# Mutating a nanobody against superoxide dismutase

## The sequences and the site

The target, superoxide dismutase: MKSHSSTYIIAAAAAIFSFTSATTVDAHCQVPCGIYSDDTVLKDLHTHQATIAKAMQQINELSKDANKNANQLTRWVNNKEEHATKIQETMSQYFLAQRLKLDEKESNKESYLKKLTLSHEIIVLAMKCKQGTDTGNAEKLHKAIDAFTTAYTAK

The starting nanobody: EVQLLESGGGEVQPGGSLRLSCAASGFTLSGGQSSWYRQAPGKQREWVSVIFFEDLILYAESVKGRFTISRDNAKNTLYLQMSSLRAEDTAVYYCAKRTLEFFLPGETYWGQGTLVTVKP

This is the structural model for those sequences.
Amino acid sequence: MKSHSSTYIIAAAAAIFSFTSATTVDAHCQVPCGIYSDDTVLKDLHTHQATIAKAMQQINELSKDANKNANQLTRWVNNKEEHATKIQETMSQYFLAQRLKLDEKESNKESYLKKLTLSHEIIVLAMKCKQGTDTGNAEKLHKAIDAFTTAYTAK
Amino acid sequence: EVQLLESGGGEVQPGGSLRLSCAASGFTLSGGQSSWYRQAPGKQREWVSVIFFEDLILYAESVKGRFTISRDNAKNTLYLQMSSLRAEDTAVYYCAKRTLEFFLPGETYWGQGTLVTVKP
């Protein structure tokens, strides 16, 4: 039952402390602490969305002869999911956690709420993009990222 | 808790048929990737078939035309209908699910396996 391929993960959670510090290079505390600029992160969001849209196109085309294209289909499906996850990680860990400051909740309420609302929309649309190949969801995601970029870079 | 439980294995003569079942509990089989794998004695585990999303189905070349994967969402069960069985199909067959997570990469869960033996 609770015994699945994640058994070591469960044991590691119980023994995370004992598995230790050596692997901690601290490397993954963070979607990037000071290595990236806002411009780079915003560009990466657009690139992830474009990759998702391309993956949907490739999956839909390759599915016309699916068994002949099985390896490519599998790679595009996994690639689409990976890039959608990266969008969600960026929205939560970089923007929501670090760049949308609580001070703005009072000092710039309308802008703060707009960015918060668009962040939620992007996260949900990214999940919809994981769930299938409806290119309309990739288009909505593109528009939401554009709107967020505009709101985030406005004065 | 997440669990996958295979059944339906057994002995069969060449040319025969078997239907494997994989009952899932603790999550739904719809969405993500639902797969069958097999492992013959002394060999590495190999992919047999997968359902992506709701209805994108792929088969390994060695089983194409002989095996049919399907999913019954109401029973939360994945099936593998095997026909025209050959000695080289003898293996332990595993059900696998790669989940679709909202915020994390998906995880792969495995069943315990069910043995299929095709007797000469």

Residues are numbered sequentially along each chain, with no antibody numbering scheme. All structures and binding changes here were computed, and none was measured.

The site was mostly helical. The binder's CDR2 laid L58 against target A66, A70 and L73, and F52 against target T74 and V77, while the backbone of Y59 hydrogen-bonded to target N67. Binder F53 reached from the target's helical V77, K80 and Q131 to its loop residues G132 and T133. In CDR1, Q33 hydrogen-bonded to target N78. In CDR3, R98 formed a salt bridge with target E81, and L100 rested on target E81, M127, K130 and Q131.

Each round mutated the baseline, meaning the best binder design up to that point.

## Round 1: L56N/L58F/Y59M

With L56N/L58F/Y59M in the binder, predicted binding went down. L56 had grazed target I59, S63, A66 and L73, beside the patch held by binder L58 and Y59. The variant could not be placed reliably on the target, and the added polarity at 56, extra bulk at 58 and lost ring at 59 could each have contributed.

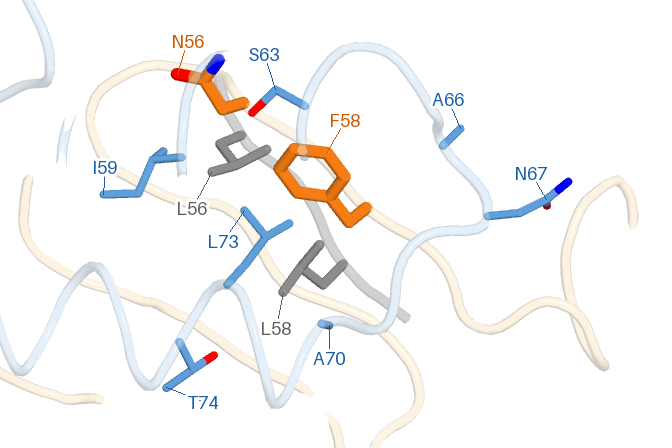
L58F and L56N near target S63, A66, A70 and L73, with old side chains gray, new ones orange and target residues blue. These views use one predicted model apiece and draw its polar contacts as dashes; the text follows the consensus of the predictions, so the two can differ.

## Round 2: L100I/E101S/F102I

Introducing L100I/E101S/F102I was predicted to weaken binding. Isoleucine, which branches closer to the backbone than leucine, kept position 100 on target M127, K130 and Q131 but lost E81. S101 gained a backbone hydrogen bond to target K130. I102 made one to target Q88, which F102 had only brushed, and also leaned on target M127. New contacts alone did not make a better design.

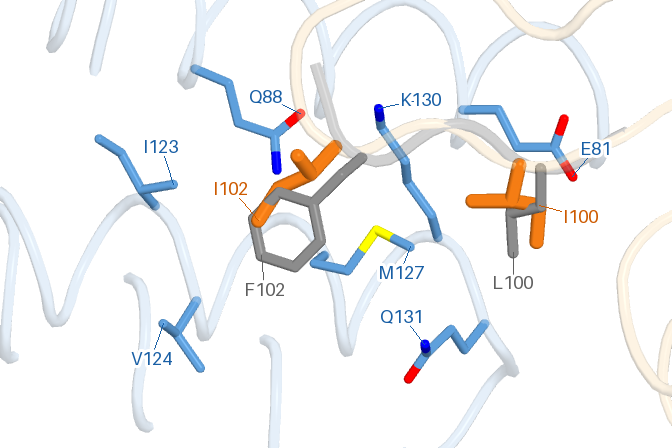
L100I and F102I with target E81, Q88, M127, K130 and Q131.

## Round 3: F53T

Versus the baseline, F53T was probably the weaker binder, as modelled. The phenylalanine ring had spanned target V77, K80 and Q131 through T133, and with threonine no dependable pose emerged. A short side chain likely could not cover that distance.

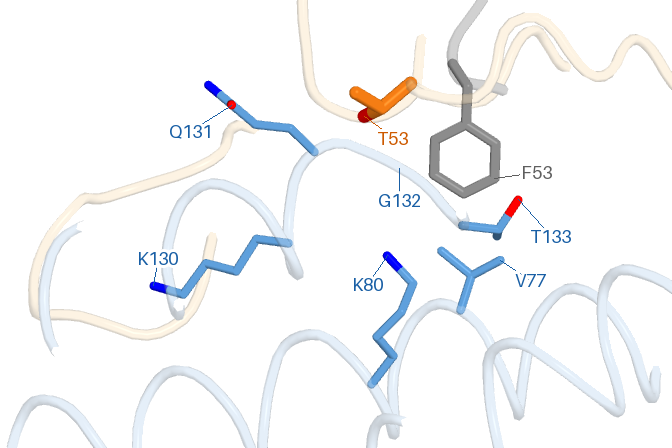
F53T with target V77, K80 and K130 through T133.

## Round 4: Y109P

By the model's reckoning, Y109P bound more weakly than the baseline. Y109 had made no lasting target contact, so contacts did not explain the result or the variant's uncertain placement. Proline restricts the backbone and removes an amide hydrogen, which may have disturbed the shape of CDR3.

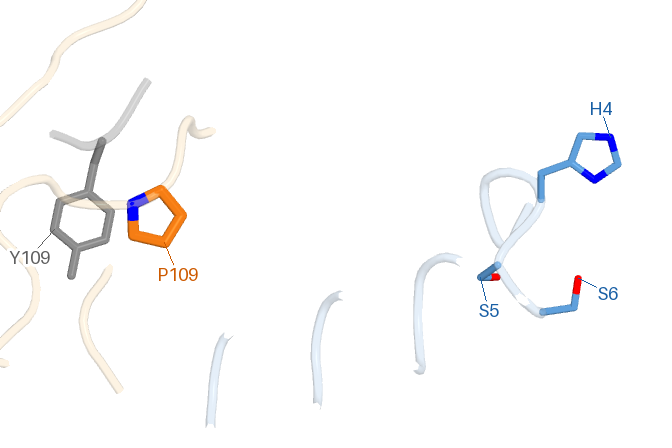
Y109P with target H4, S5 and S6.

## Round 5: L56N

L56N on its own seemed to hurt predicted binding badly. Leucine's light touch on target I59, S63, A66 and L73 gave way to a complex with no trustworthy pose. That patch is largely nonpolar and probably offered an amide little in return for shedding its water. Even a faint contact can mark a sensitive position.

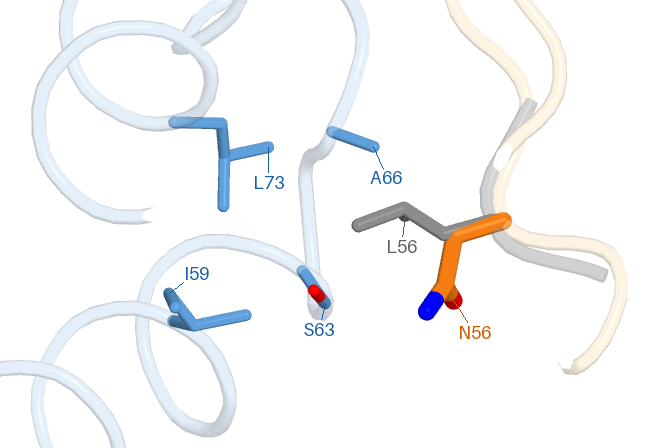
L56N, laid onto the earlier design's pose, with target I59, S63, A66 and L73.

## Round 6: F53N

When F53N was made, computed binding fell steeply. The ring that had joined target V77 and K80 to the G132 loop was gone, and the variant had no clear placement. As with threonine, a small polar group appeared to be a poor substitute for a broad aromatic face.

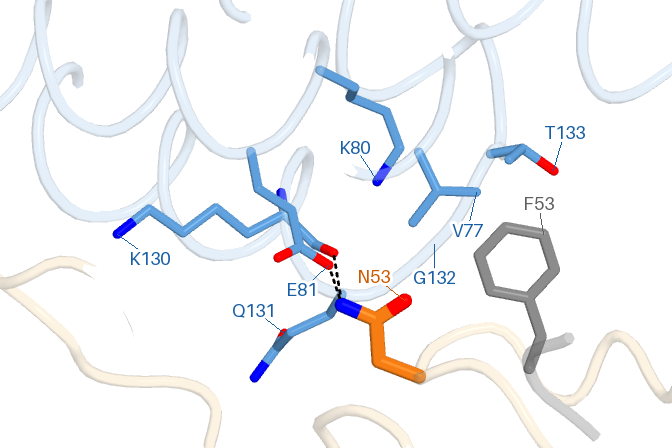
F53N with target V77, K80, E81 and K130 through T133.

## Round 7: L104S

Introducing L104S was predicted to improve binding. This CDR3 leucine had no stable partner on the target, and serine only skimmed target T85 and K130, so the contacts explained little. Replacing an unused hydrophobic group with a small polar one may have suited the loop. L104S entered the baseline.

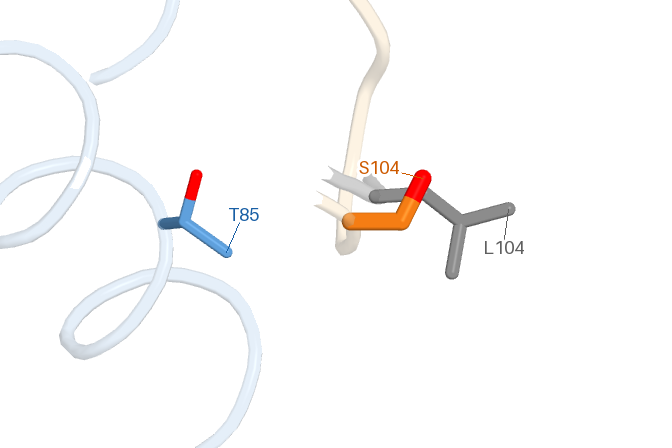
L104S beside target T85.

## Round 8: L58P/R98P/T99V

Against the new baseline, L58P/R98P/T99V was expected to be much the weaker binder. L58 had lain on target A66 and A70, R98 had paired with target E81, and T99 had brushed that same glutamate. No reliable pose remained. Losing the charge or adding prolines to two loops could each be costly, but the round did not separate them.

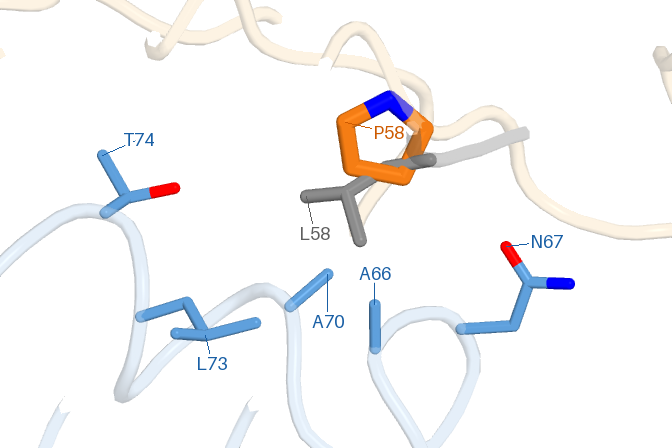
L58P with target A66, N67, A70, L73 and T74.

## Round 9: F52L

The model rated F52L a weaker binder than the baseline. Phenylalanine had sat against target T74 and V77, whereas leucine scarcely reached target L73 and V77. The binder shifted, bringing its R98 against target N78, but this apparently did not make up for the ring's packing.

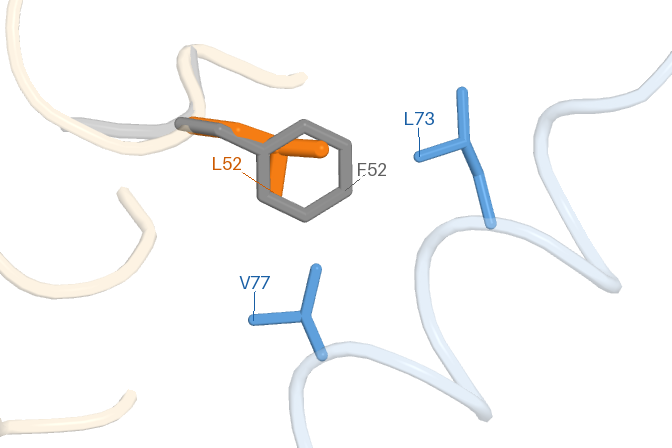
F52L with target L73 and V77, the old binder laid onto the new pose.

## Round 10: L58Y/Y59H/L100D

L58Y/Y59H/L100D looked very damaging to predicted binding. The old residues had engaged target A66 and A70 (from 58), N67 (from 59), and E81, K130 and Q131 (from 100), and the new ones could not be located with confidence. Aspartate near target E81 may have been repelled, though either CDR2 mutation could have shared the blame.

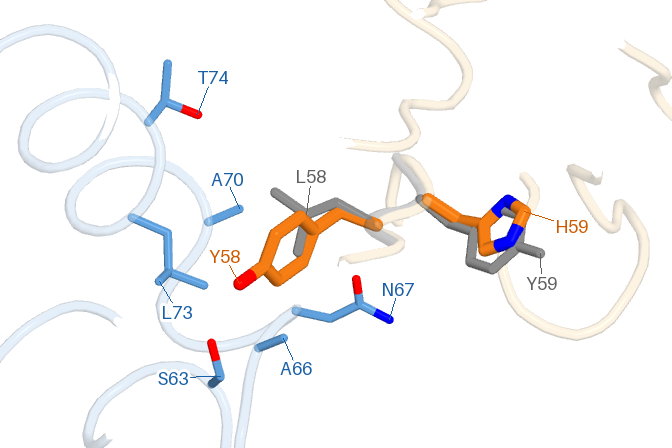
L58Y and Y59H, laid onto the earlier design's pose, with target A66, N67, A70 and L73.

## Round 11: Q33R/F53P/F102M

With Q33R/F53P/F102M, predicted binding stayed about level. R33 kept the hydrogen bond to target N78 and added a salt bridge to target E81. M102 held phenylalanine's contacts with target I123 and M127 and added Q88. P53 merely grazed target K130 and Q131, but the pose shifted and binder E54 met target V77 and K80, forming a salt bridge with the lysine. Gains and losses may have cancelled, and the baseline was kept.

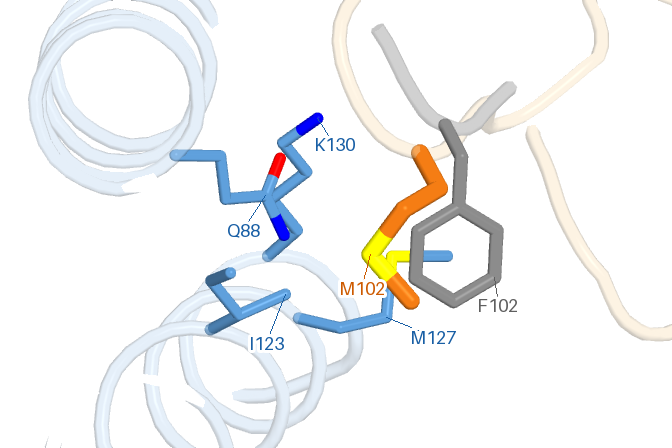
F102M with target Q88, I123, M127 and K130, the old binder laid onto the new pose.

## Round 12: L58N/T99A/F102R

Introducing L58N/T99A/F102R was predicted to weaken binding greatly. L58 had covered target A66 and A70, F102 had covered target I123 and M127, and T99 had just reached target E81. The variant found no convincing pose, plausibly because two nonpolar patches now faced polar or charged groups.

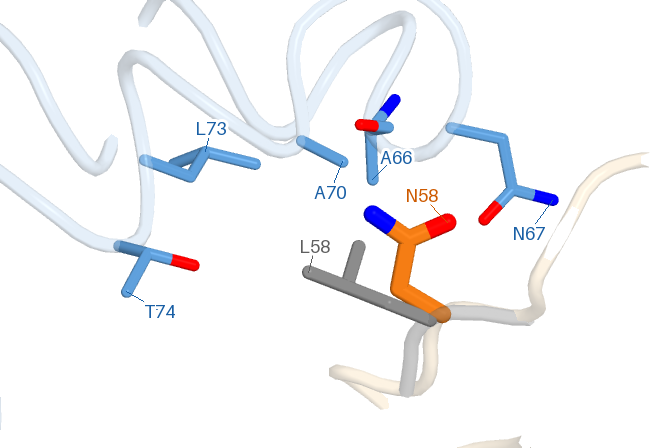
L58N, laid onto the earlier design's pose, with target A66, N67, A70, L73 and T74.

## Round 13: Q33R

Versus the baseline, Q33R alone was probably the stronger binder in the model. Arginine preserved glutamine's hydrogen bond to target N78 and reached target E81 to form a salt bridge. Its length and positive charge likely suited this acidic spot, and the gain suggested that the other two mutations in round 11 had together offset it. Q33R joined L104S in the baseline.

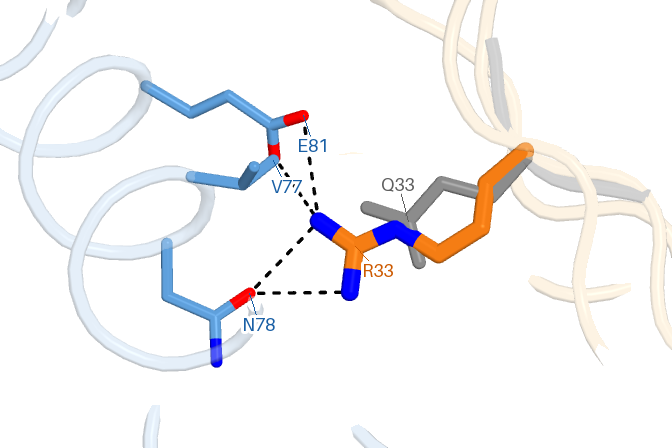
Q33R with target V77, N78 and E81, the old binder laid onto the new pose.

## Round 14: L58A/S104R/P105N

By the model's reckoning, L58A/S104R/P105N bound more strongly than the baseline. A58 kept target A66 but released A70, which binder framework residue W47 took up. Binder F52 also gained target L73, and binder L56 settled on target S63, as though the smaller side chain let its neighbours approach.

In CDR3, glancing contacts became firm ones. R104 made backbone hydrogen bonds to target T85 and K130, while N105 lay against target E82 and T85 and hydrogen-bonded to the latter. Binder R33 lost its salt bridge to target E81, and binder L100 lost contact with target M127. All three mutations were carried forward, though none could be credited individually.

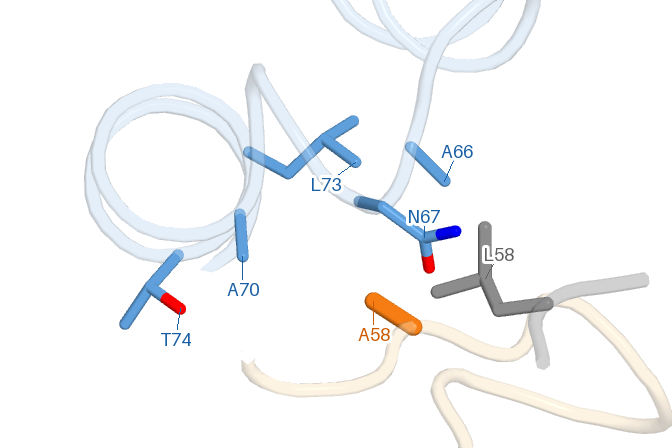
L58A with target A66, N67, A70, L73 and T74.

## Round 15: F53Y

F53Y seemed neutral for predicted binding. Tyrosine retained the ring's contacts with target V77 and Q131 through T133, and exchanged packing against target K80 for a hydrogen bond to it. The ring appeared to do the work, with no net benefit from the hydroxyl, so F53 stayed.

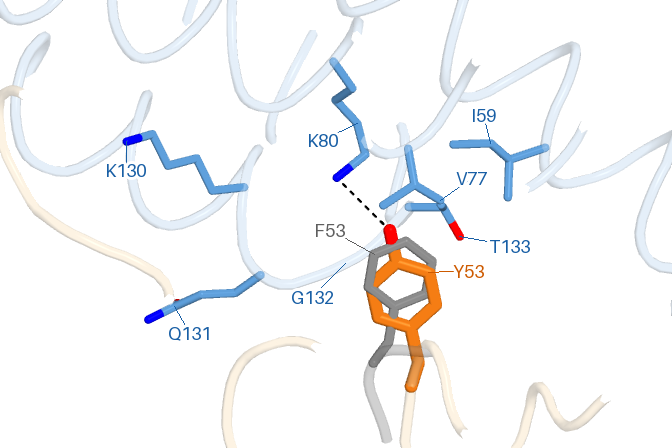
F53Y with target V77, K80 and K130 through T133.

## Round 16: L100F

When L100F was made, modelled binding dropped sharply. Phenylalanine kept target K130 and Q131 but lost E81, as isoleucine had. Binder F102 gained backbone hydrogen bonds to target Q88 and K130, while binder F103 lost its own to target Q88, along with its contact with target S92. The larger ring probably forced CDR3 into a poorer arrangement.

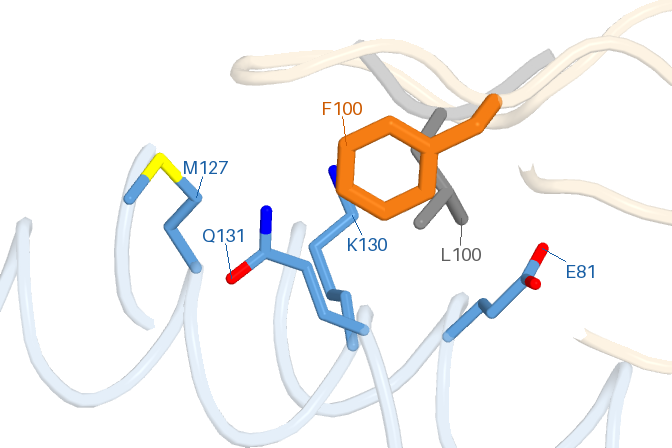
L100F with target E81, M127, K130 and Q131.

## Round 17: A58N

Introducing A58N was predicted to weaken binding severely. Alanine had simply rested on target A66, whereas asparagine hydrogen-bonded to that residue's backbone and also met target A70. These contacts did not explain the loss, although burying an amide on a nonpolar patch may have cost more than the bond repaid.

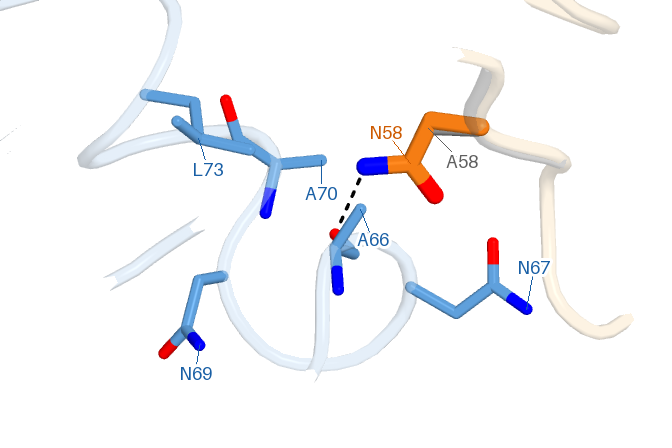
A58N with target A66, N67, A70 and L73, the old binder laid onto the new pose.

## The final design: Q33R/L58A/L104R/P105N

The best design was the one from round 14, which was predicted to bind far better than the start and had a confidently modelled interface.

Its sequence: EVQLLESGGGEVQPGGSLRLSCAASGFTLSGGRSSWYRQAPGKQREWVSVIFFEDLIAYAESVKGRFTISRDNAKNTLYLQMSSLRAEDTAVYYCAKRTLEFFRNGETYWGQGTLVTVKP

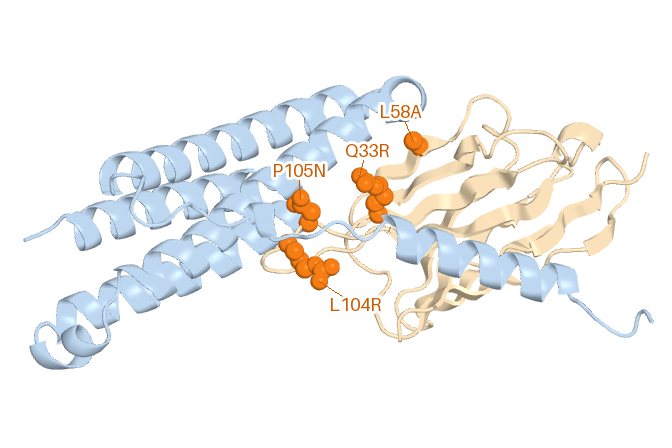
The whole final complex, with the target pale blue, the binder pale orange and side chains that differ from the start as orange spheres.

## What this target wants from a binder

In CDR2, the predictions favored aromatic rings around target V77: phenylalanine at binder position 52, and phenylalanine or tyrosine at 53. Along the target helices from S63 to L73, they favored modest nonpolar side chains, with leucine at binder 56 and, as part of a combined change, alanine at 58.

Near target N78 and E81, they favored arginine at binder 33. The best design also kept R98 for its salt bridge, though that residue was never tested alone. Leucine was the best-supported choice at binder 100, and binder F102 and F103 covered the target surface around I123, M127, Q88 and S92. Near target T85, polar residues at binder 104 and 105 fared well, with R104 bonding through backbone, so its charge was not shown to matter.

The predictions argued against small polar residues at binder 53, asparagine at 56 or 58, leucine at 52, phenylalanine at 100 and proline at 109. Overall, they favored keeping well-fitted nonpolar packing intact and placing polar groups where the target already offered polar partners.